The surface this binder covers is a mostly helical patch of aromatic and aliphatic side chains, bordered by charged residues and a short loop. It belongs to actin-related protein 2/3 complex subunit 5 from Myxobolidae. The structures and outcomes here are a model's view of the interface, and none comes from a lab experiment.

Target: MTNVADNRNFRRVDVDKYDENAYQEESSAPTGAFNETEVNSMINSRNYSGAMKAILQSPVICSTNVKEKTALVDAFIRVNTSIKQNNIPELMSSFNDDDKENLIRIIYMSFKVRPEVDHGISHAWFEKAHQDVGHGAIVRAMTDRKSLVFKP

Starting 64-residue binder: NSSEDQAAILFALMIYLALAEESEARGKPVDLKEIERRVMRYMKSEDVPVVKRALKEADKFFGQ

The predicted pose of the binder on its target:
């Protein structure tokens, strides 16, 4: 009764040399996995400046991992839907220059990852960051291939 | 170019690069008219002429 189930034989040798489970090199390097629950808790308690700093200081900014970058971008968008443009100067008052440069990086990522979303409030973030750090720092952030390029 | 012109140009170029990279990653040709349309949603009306020129120059330089 098993002839239809093809008696598995020796026909499987020509496909590839997959050994079997995909080999994963375990390098013990921890990922800077983004903690969405912590950021959502900050948003729910209206700590938007804290939520933004958690996003902007995340090691995921420099990751090449698409899933991690997407989660980071979606958290940024969630903050954006919770605030108004005129809140931005106060929210940014505690950002240092690195935070402001990383803000440019995540705005870039948000257009790449979620091009369909309304990014209008990101213009206000961008203008304030430009006022604070100047055009040279903006150009540096926009050309930083270590943080803007990630593999699909 | 005033400082305000630089900010508008840089924001537009950032959007252009992000959208162009996404189109290429999906195997689609970069559509300058669509990118321009999306960029202009975020621009002040007085910035429109300088941004249009910047996008055309970017497309000439990077669209090779």
């Amino acid at each position: 009764m098993t002839n239809v189930a093809d008696n598995r034989n020796f026909r499987r040798v020509d496909v590839d040399k997959y050994d079997e489970n995909a080999y994963q090199e375990e390098s013990s390097a921890p990922t800077g996995a983004f903690n969405e629950t912590e950021v959502n808790s900050m948003i729910n308690s209206r700590n938007y400046s804290g939520a933004m700093k958690a996003i902007l200081q995340s090691p995921v900014i420099c990751s090449t991992n698409v899933k991690e970058k997407t989660a980071l971008v979606d958290a940024f968008i969630r903050v954006n839907t919770s605030i108004k443009q005129n809140n931005i100067p106060e929210l940014m008052s505690s950002f240092n220059d690195d935070d402001k440069e990383n803000l440019i990086r995540i705005i870039y990522m948000s257009f790449k990852v979620r091009p369909e979303v309304d990014h209008g409030i990101s213009h206000a973030w961008f203008e304030k960051a430009h006022q604070d750090v100047g055009h040279g720092a903006i150009v540096r952030a926009m050309t930083d291939r270590k943080s803007l390029v990630f593999k699909p | 170019n005033s400082s305000e012109d630089q900010a508008a140009i840089l924001f537009a170029l950032m959007i252009y690069l992000a959208l162009a990279e996404e189109s290429e990653a999906r195997g689609k040709p970069v559509d300058l008219k669509e990118i321009e349309r999306r960029v202009m949603r975020y621009m002040k009306s007085e910035d429109v002429p300088v941004v249009k020129r910047a996008l055309k120059e970017a497309d000439k330089f990077f669209g090779q």

Residues numbered above 100 are the target's, and the others are the binder's. Each mutant is built on and compared with the best design so far, called the template.

The binder's Leu10, in its first helix, packs against the target's Phe126, His135, Ile138, Val139 and Met142, while Lys28, in a loop, has no lasting contact. Is binding lost with L10K+K28G? Yes, predicted binding declines sharply, and no reliable pose emerges. Burying a charge in a greasy pocket is a plausible cause, though the glycine may contribute.

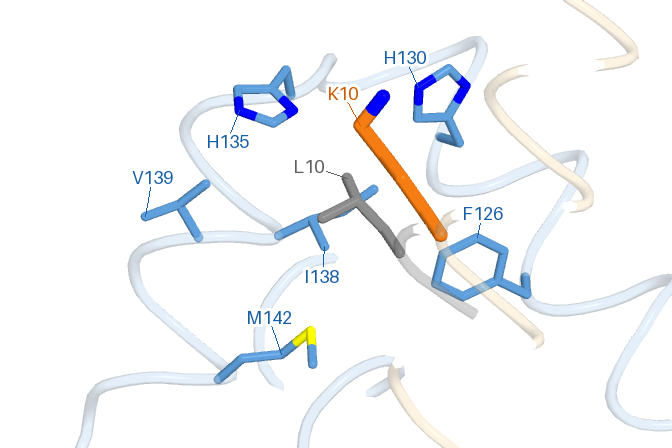
L10K beside the target's Phe126, His135, Ile138 and Met142, with the old side chain gray, the new one orange and target residues blue. Dashes in these pictures mark polar contacts in a single prediction; a bond that most other predictions lack is treated as absent in the text.

In the same helix, Gln6 grazes His135, and Leu19 grazes Phe111 and Pro115. What is the impact of Q6R+L19V on binding strength? Predicted strength is essentially unaffected, so the template stays. Arg6 rests on His135, but Val19 has no steady partner. Leu10 loses Met142, Tyr42 loses Phe111, and Arg38 loses its hydrogen bond to the Pro115 backbone, all at little apparent net cost.

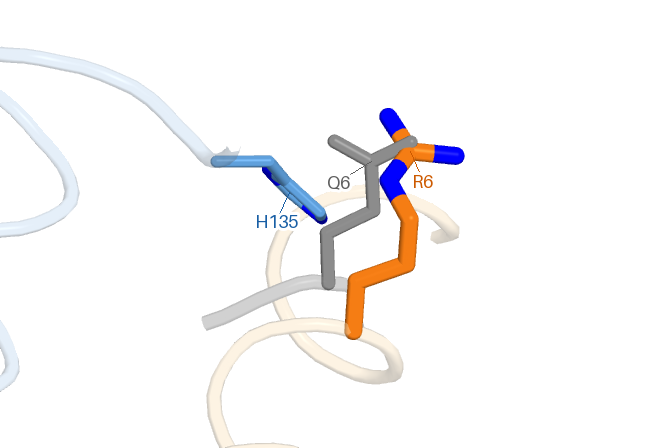
Q6R next to the target's His135.

Phe11 lies against the target's Phe111, Ser122, His123 and Phe126, whereas Leu13 only brushes Met142. Does F11V+L13M strengthen, weaken or preserve binding? It weakens it greatly, by this estimate, leaving no dependable pose. A small branched valine probably cannot fill the ring's space, although the two mutations are not separated.

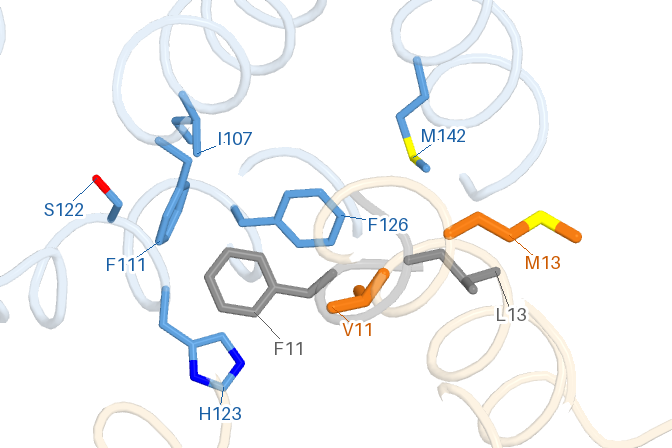
F11V+L13M laid onto the template's pose, near the target's Phe111, His123, Phe126 and Met142.

Leu17 lightly touches the target's Tyr108. How would F11L+L17V, which also replaces that ring, change engagement with the target? Modelled engagement is far weaker, again without a trustworthy pose. Both mutants lacking Phe11 suggest that its aromatic neighbours favor a flat ring over an aliphatic group, but each carries a second mutation.

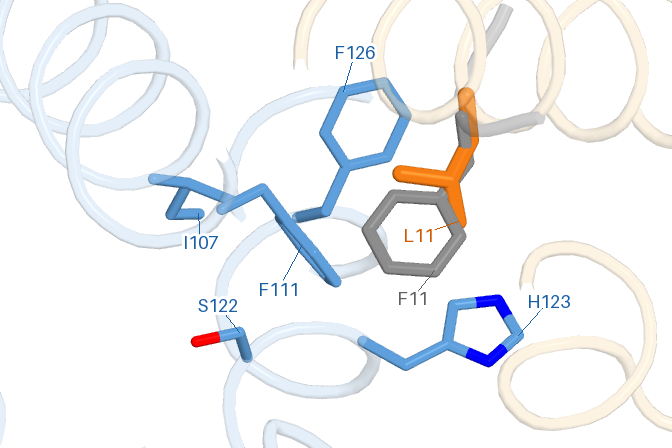
F11L laid onto the template's pose, among the target's Phe111, Ser122, His123 and Phe126.

Ala18, further along the first helix, sits against Tyr108, Phe111 and Lys112. Is A18L likely to be harmful to binding? Yes, it is predicted to be very harmful. Leucine reaches the same residues, but the Glu21 salt bridge to Lys112 and the Arg38 bond to Pro115 disappear. The extra bulk probably props the helix away from the target.

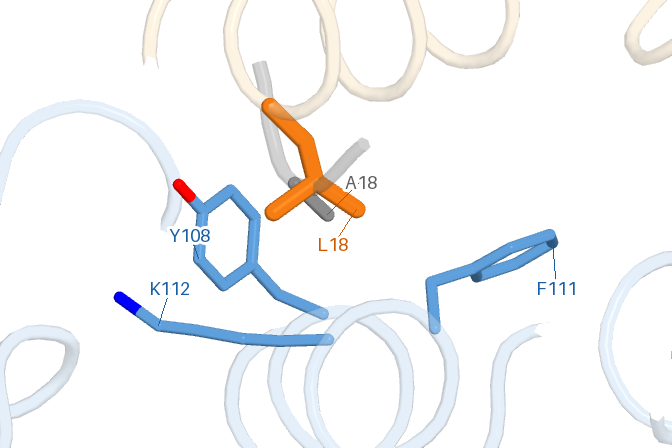
A18L against the target's Tyr108, Phe111 and Lys112.

Leu19 just reaches Phe111 and Pro115. Is L19M tolerated without loss of affinity? Yes, predicted affinity is about the same, and the template is unchanged. Met19 finds no regular partner, while Tyr42 adds packing on His123. Position 19 appears peripheral, as the valine mutant also suggests.

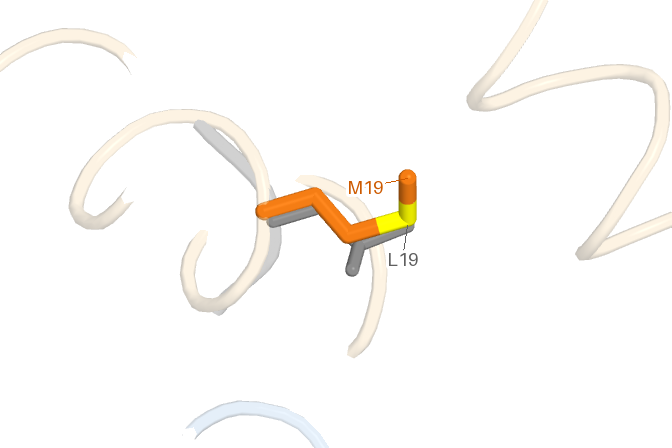
L19M with the old binder laid onto the new pose, and no target residue near enough to draw.

The binder's Glu21 hydrogen-bonds to Tyr108 and both packs and forms a salt bridge with Lys112. Is binding lost with E21L? Yes, computed binding falls steeply, and the model cannot settle on a pose. Leucine offers neither a charge nor a hydrogen-bond acceptor, so this lone mutation suggests that the polar pairing matters.

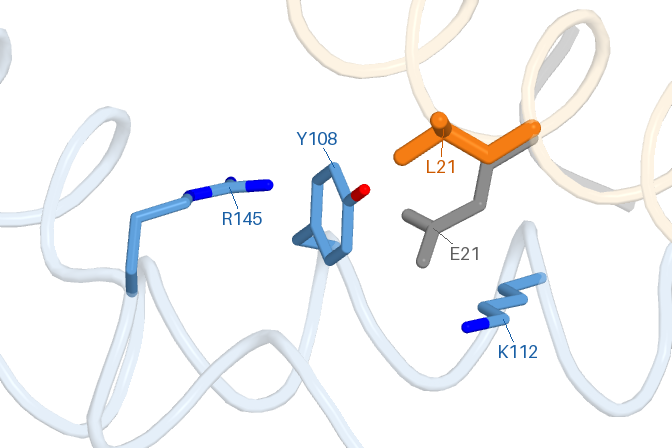
E21L laid onto the template's pose, near the target's Tyr108, Lys112 and Arg145.

Ala7 touches the target's His130, one helical turn from Leu10 and its hydrophobic pocket. What does A7V+L10R do to binding strength? Predicted strength decreases. Val7 adds Phe126 and Glu127, and Leu19 settles on Pro115. Arg10 keeps Phe126, His135 and Ile138 and hydrogen-bonds to His135, but loses Val139 and Met142. The new bond may not repay the lost nonpolar packing.

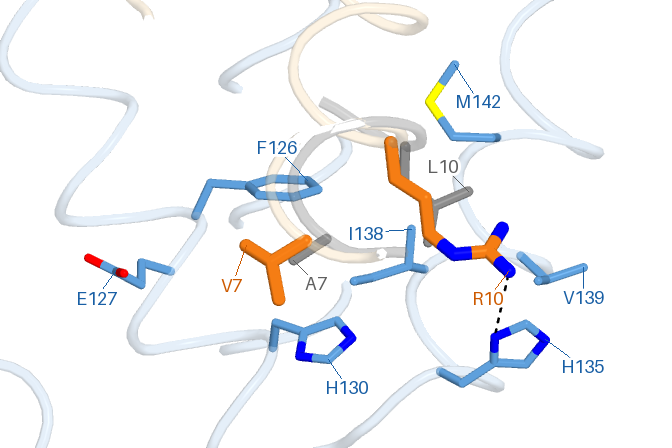
A7V+L10R near the target's Phe126, Glu127, His130, His135 and Ile138.

Arg41, in the binder's second helix, makes only glancing contact with the target's Asp118. Would you expect R41L to strengthen, weaken or preserve binding? It strengthens it, by this estimate, and the mutant becomes the template. Leu41 has no steady target contact, so the contacts do not explain the gain.

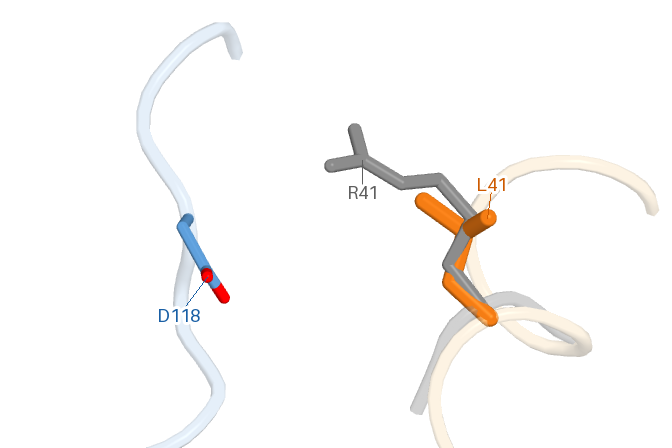
R41L near the target's Asp118.

Met14 nestles among Ile107, Tyr108, Phe111, Phe126 and Met142, and Arg38, in the second helix, bonds to the Pro115 backbone. How would M14F+R38S change engagement? Predicted engagement weakens greatly. Phe14 gains Ile104 but loses Phe111, and Ser38 no longer holds the target. A rigid ring may fit this pocket poorly, the missing bond may matter, or both.

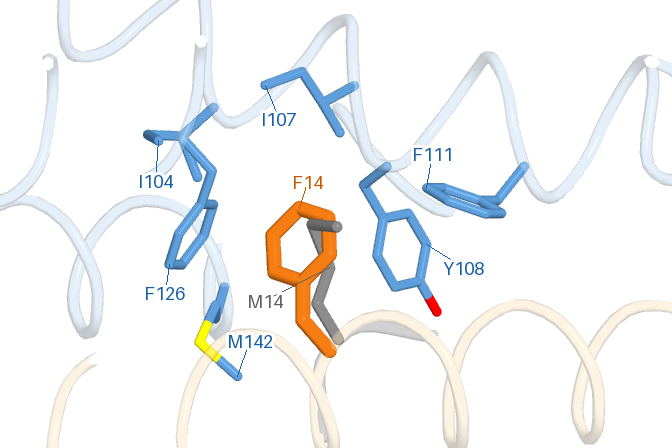
M14F among the target's Ile104, Ile107, Tyr108, Phe111, Phe126 and Met142.

In this template, Leu10 packs on Phe126, His135 and Ile138, and Leu19 still skims Phe111 and Pro115. Is L10T+L19F likely to be harmful? Yes, the prediction is that it harms binding. Phe19 packs on Pro115, while Thr10 loses Ile138. Since position 19 accepts other substitutions, the shorter, more polar threonine is the likelier cause.

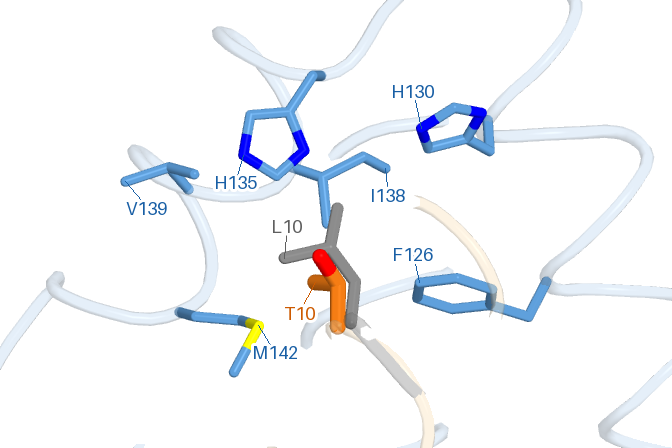
L10T near the target's Phe126, His135 and Ile138.

Leu10 has those same partners, and Glu21 pairs with Tyr108 and Lys112. Is L10F+E21T tolerated without loss of affinity? No, much of the predicted affinity is lost. Phe10 keeps His135 and Ile138 but leaves Phe126. Thr21 hydrogen-bonds to Lys112 without a salt bridge or the Tyr108 bond. Ala18 gains Lys112, and Met14 loses Phe111. Either a misfitting ring or the missing charge could be responsible.

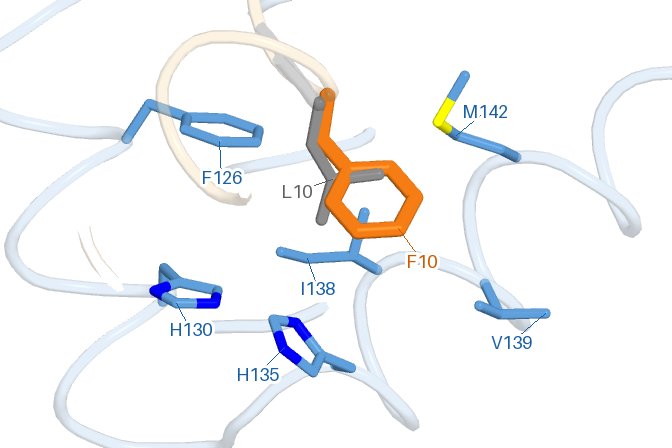
L10F near the target's Phe126, His135 and Ile138.

Ala7 contacts only His130. Is binding lost with A7V alone? No, predicted binding is preserved, and the template is kept. Valine again extends to Phe126 and Glu127, with no evident benefit. This points to L10R as the cause of the decline with A7V+L10R, although the template has since acquired R41L.

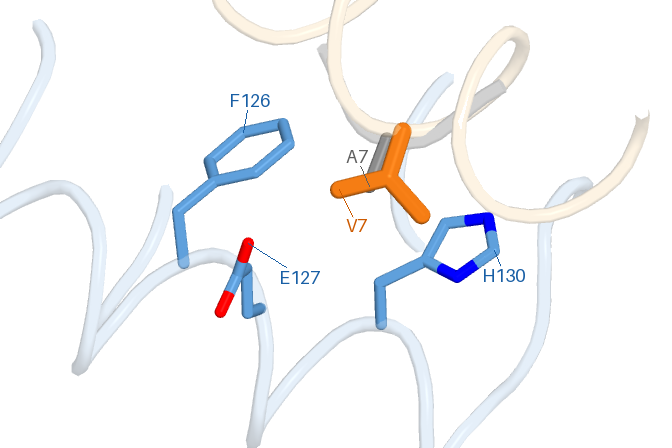
A7V beside the target's Phe126, Glu127 and His130.

Ala25 rests against the target's Lys151, a turn beyond Glu21 and its links to Tyr108 and Lys112. What is the impact of E21Y+A25Y? Computed binding strength decreases sharply. Tyr25 still packs on Lys151, but Tyr21 merely grazes Tyr108. Leu17 loses its packing on Tyr108, while Gln6 gains a hydrogen bond to His135. The result fits a need for the glutamate's charge, though two large rings may also crowd this end.

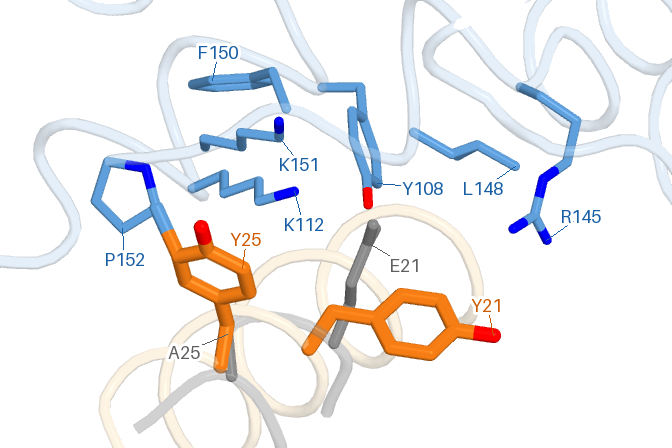
E21Y+A25Y near the target's Tyr108, Lys112, Arg145 and Lys151.

Met14 occupies the pocket of Ile107, Tyr108, Phe111, Phe126 and Met142, and Glu22 now only brushes Lys112. Does M14L+E22N strengthen, weaken or preserve binding? It strengthens it, by this estimate, and both mutations join R41L in the template. Leu14 keeps all of methionine's partners, Asn22 hydrogen-bonds to the Lys112 backbone, and Ala18 gains packing on Lys112. A less flexible aliphatic side chain and a new polar link could each help, and neither is tested alone.

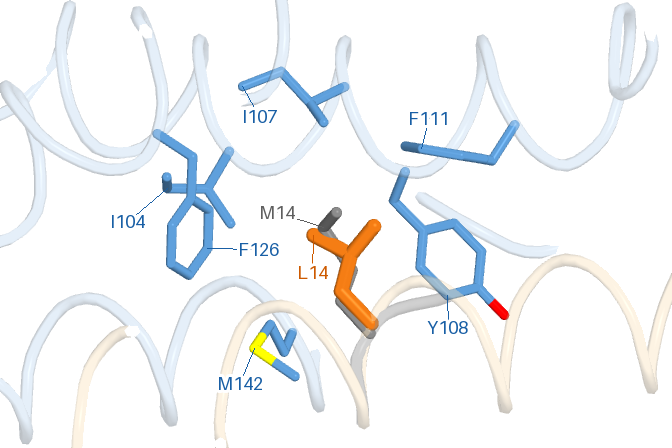
M14L among the target's Ile107, Tyr108, Phe111, Phe126 and Met142.

Ile15, in the first helix, leans on the target's Phe111. How would I15N change engagement? Modelled engagement weakens greatly. Asn15 still touches Phe111, and packing appears between Leu14 and Ile104, Asn22 and Lys112, and Met43 and His123. However, Leu17 loses its packing and backbone hydrogen bond with Tyr108, and Tyr42 loses its bond to the His119 backbone. A polar amide probably suits this aromatic face poorly and shifts the binder.

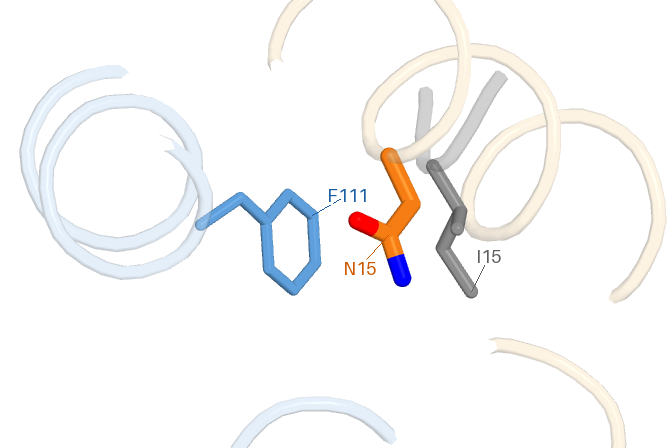
I15N against the target's Phe111.

Leu10 packs on Phe126, His135, Ile138, Val139 and Met142, and Leu14 fills the adjoining pocket by Tyr108 and Phe111. Is L10K+L14P likely to be harmful? Yes, it is predicted to be severely harmful, with no credible pose. Lysine brings charge to a nonpolar site and proline tends to break helices, so either could suffice.

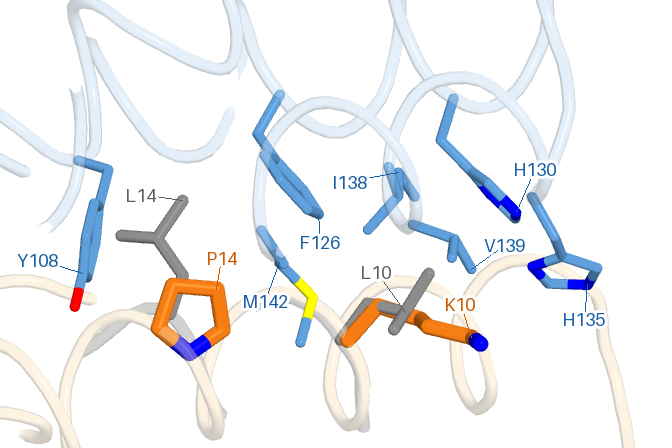
L10K+L14P near the target's Tyr108, Phe126, His135, Ile138 and Met142.

The best design overall carries M14L+E22N+R41L. Its interface is modelled with confidence, and its predicted binding is far better than that of the starting binder.

Final binder: NSSEDQAAILFALLIYLALAENSEARGKPVDLKEIERRVMLYMKSEDVPVVKRALKEADKFFGQ

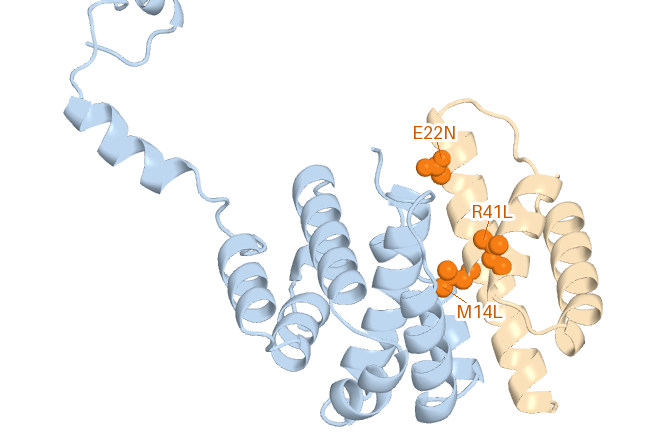
The final complex, with the target pale blue, the binder pale orange and side chains that differ from the start as orange spheres.

The predictions favor a binder whose first helix lays a closely fitted hydrophobic stripe across the target. That means leucine at 10 against Phe126, His135 and Ile138, phenylalanine at 11 between Phe111 and Phe126, and leucine or methionine at 14, though the evidence for these comes from paired mutations. Single mutations support a nonpolar residue at 15 on Phe111, a small alanine at 18, and glutamate at 21 facing Tyr108 and Lys112. Around this stripe, the best model has Asn22, Arg38 and Tyr42 hydrogen-bonding to the target's backbone at Lys112, Pro115 and His119, and it prefers leucine to arginine at 41 for reasons that remain unclear. Positions 6, 7 and 19 appear more forgiving. The predictions argue against charged or polar groups in the stripe, rings at 10 or 14, proline within the helix, bulk at 18, and giving up the ring at 11 or the negative charge at 21.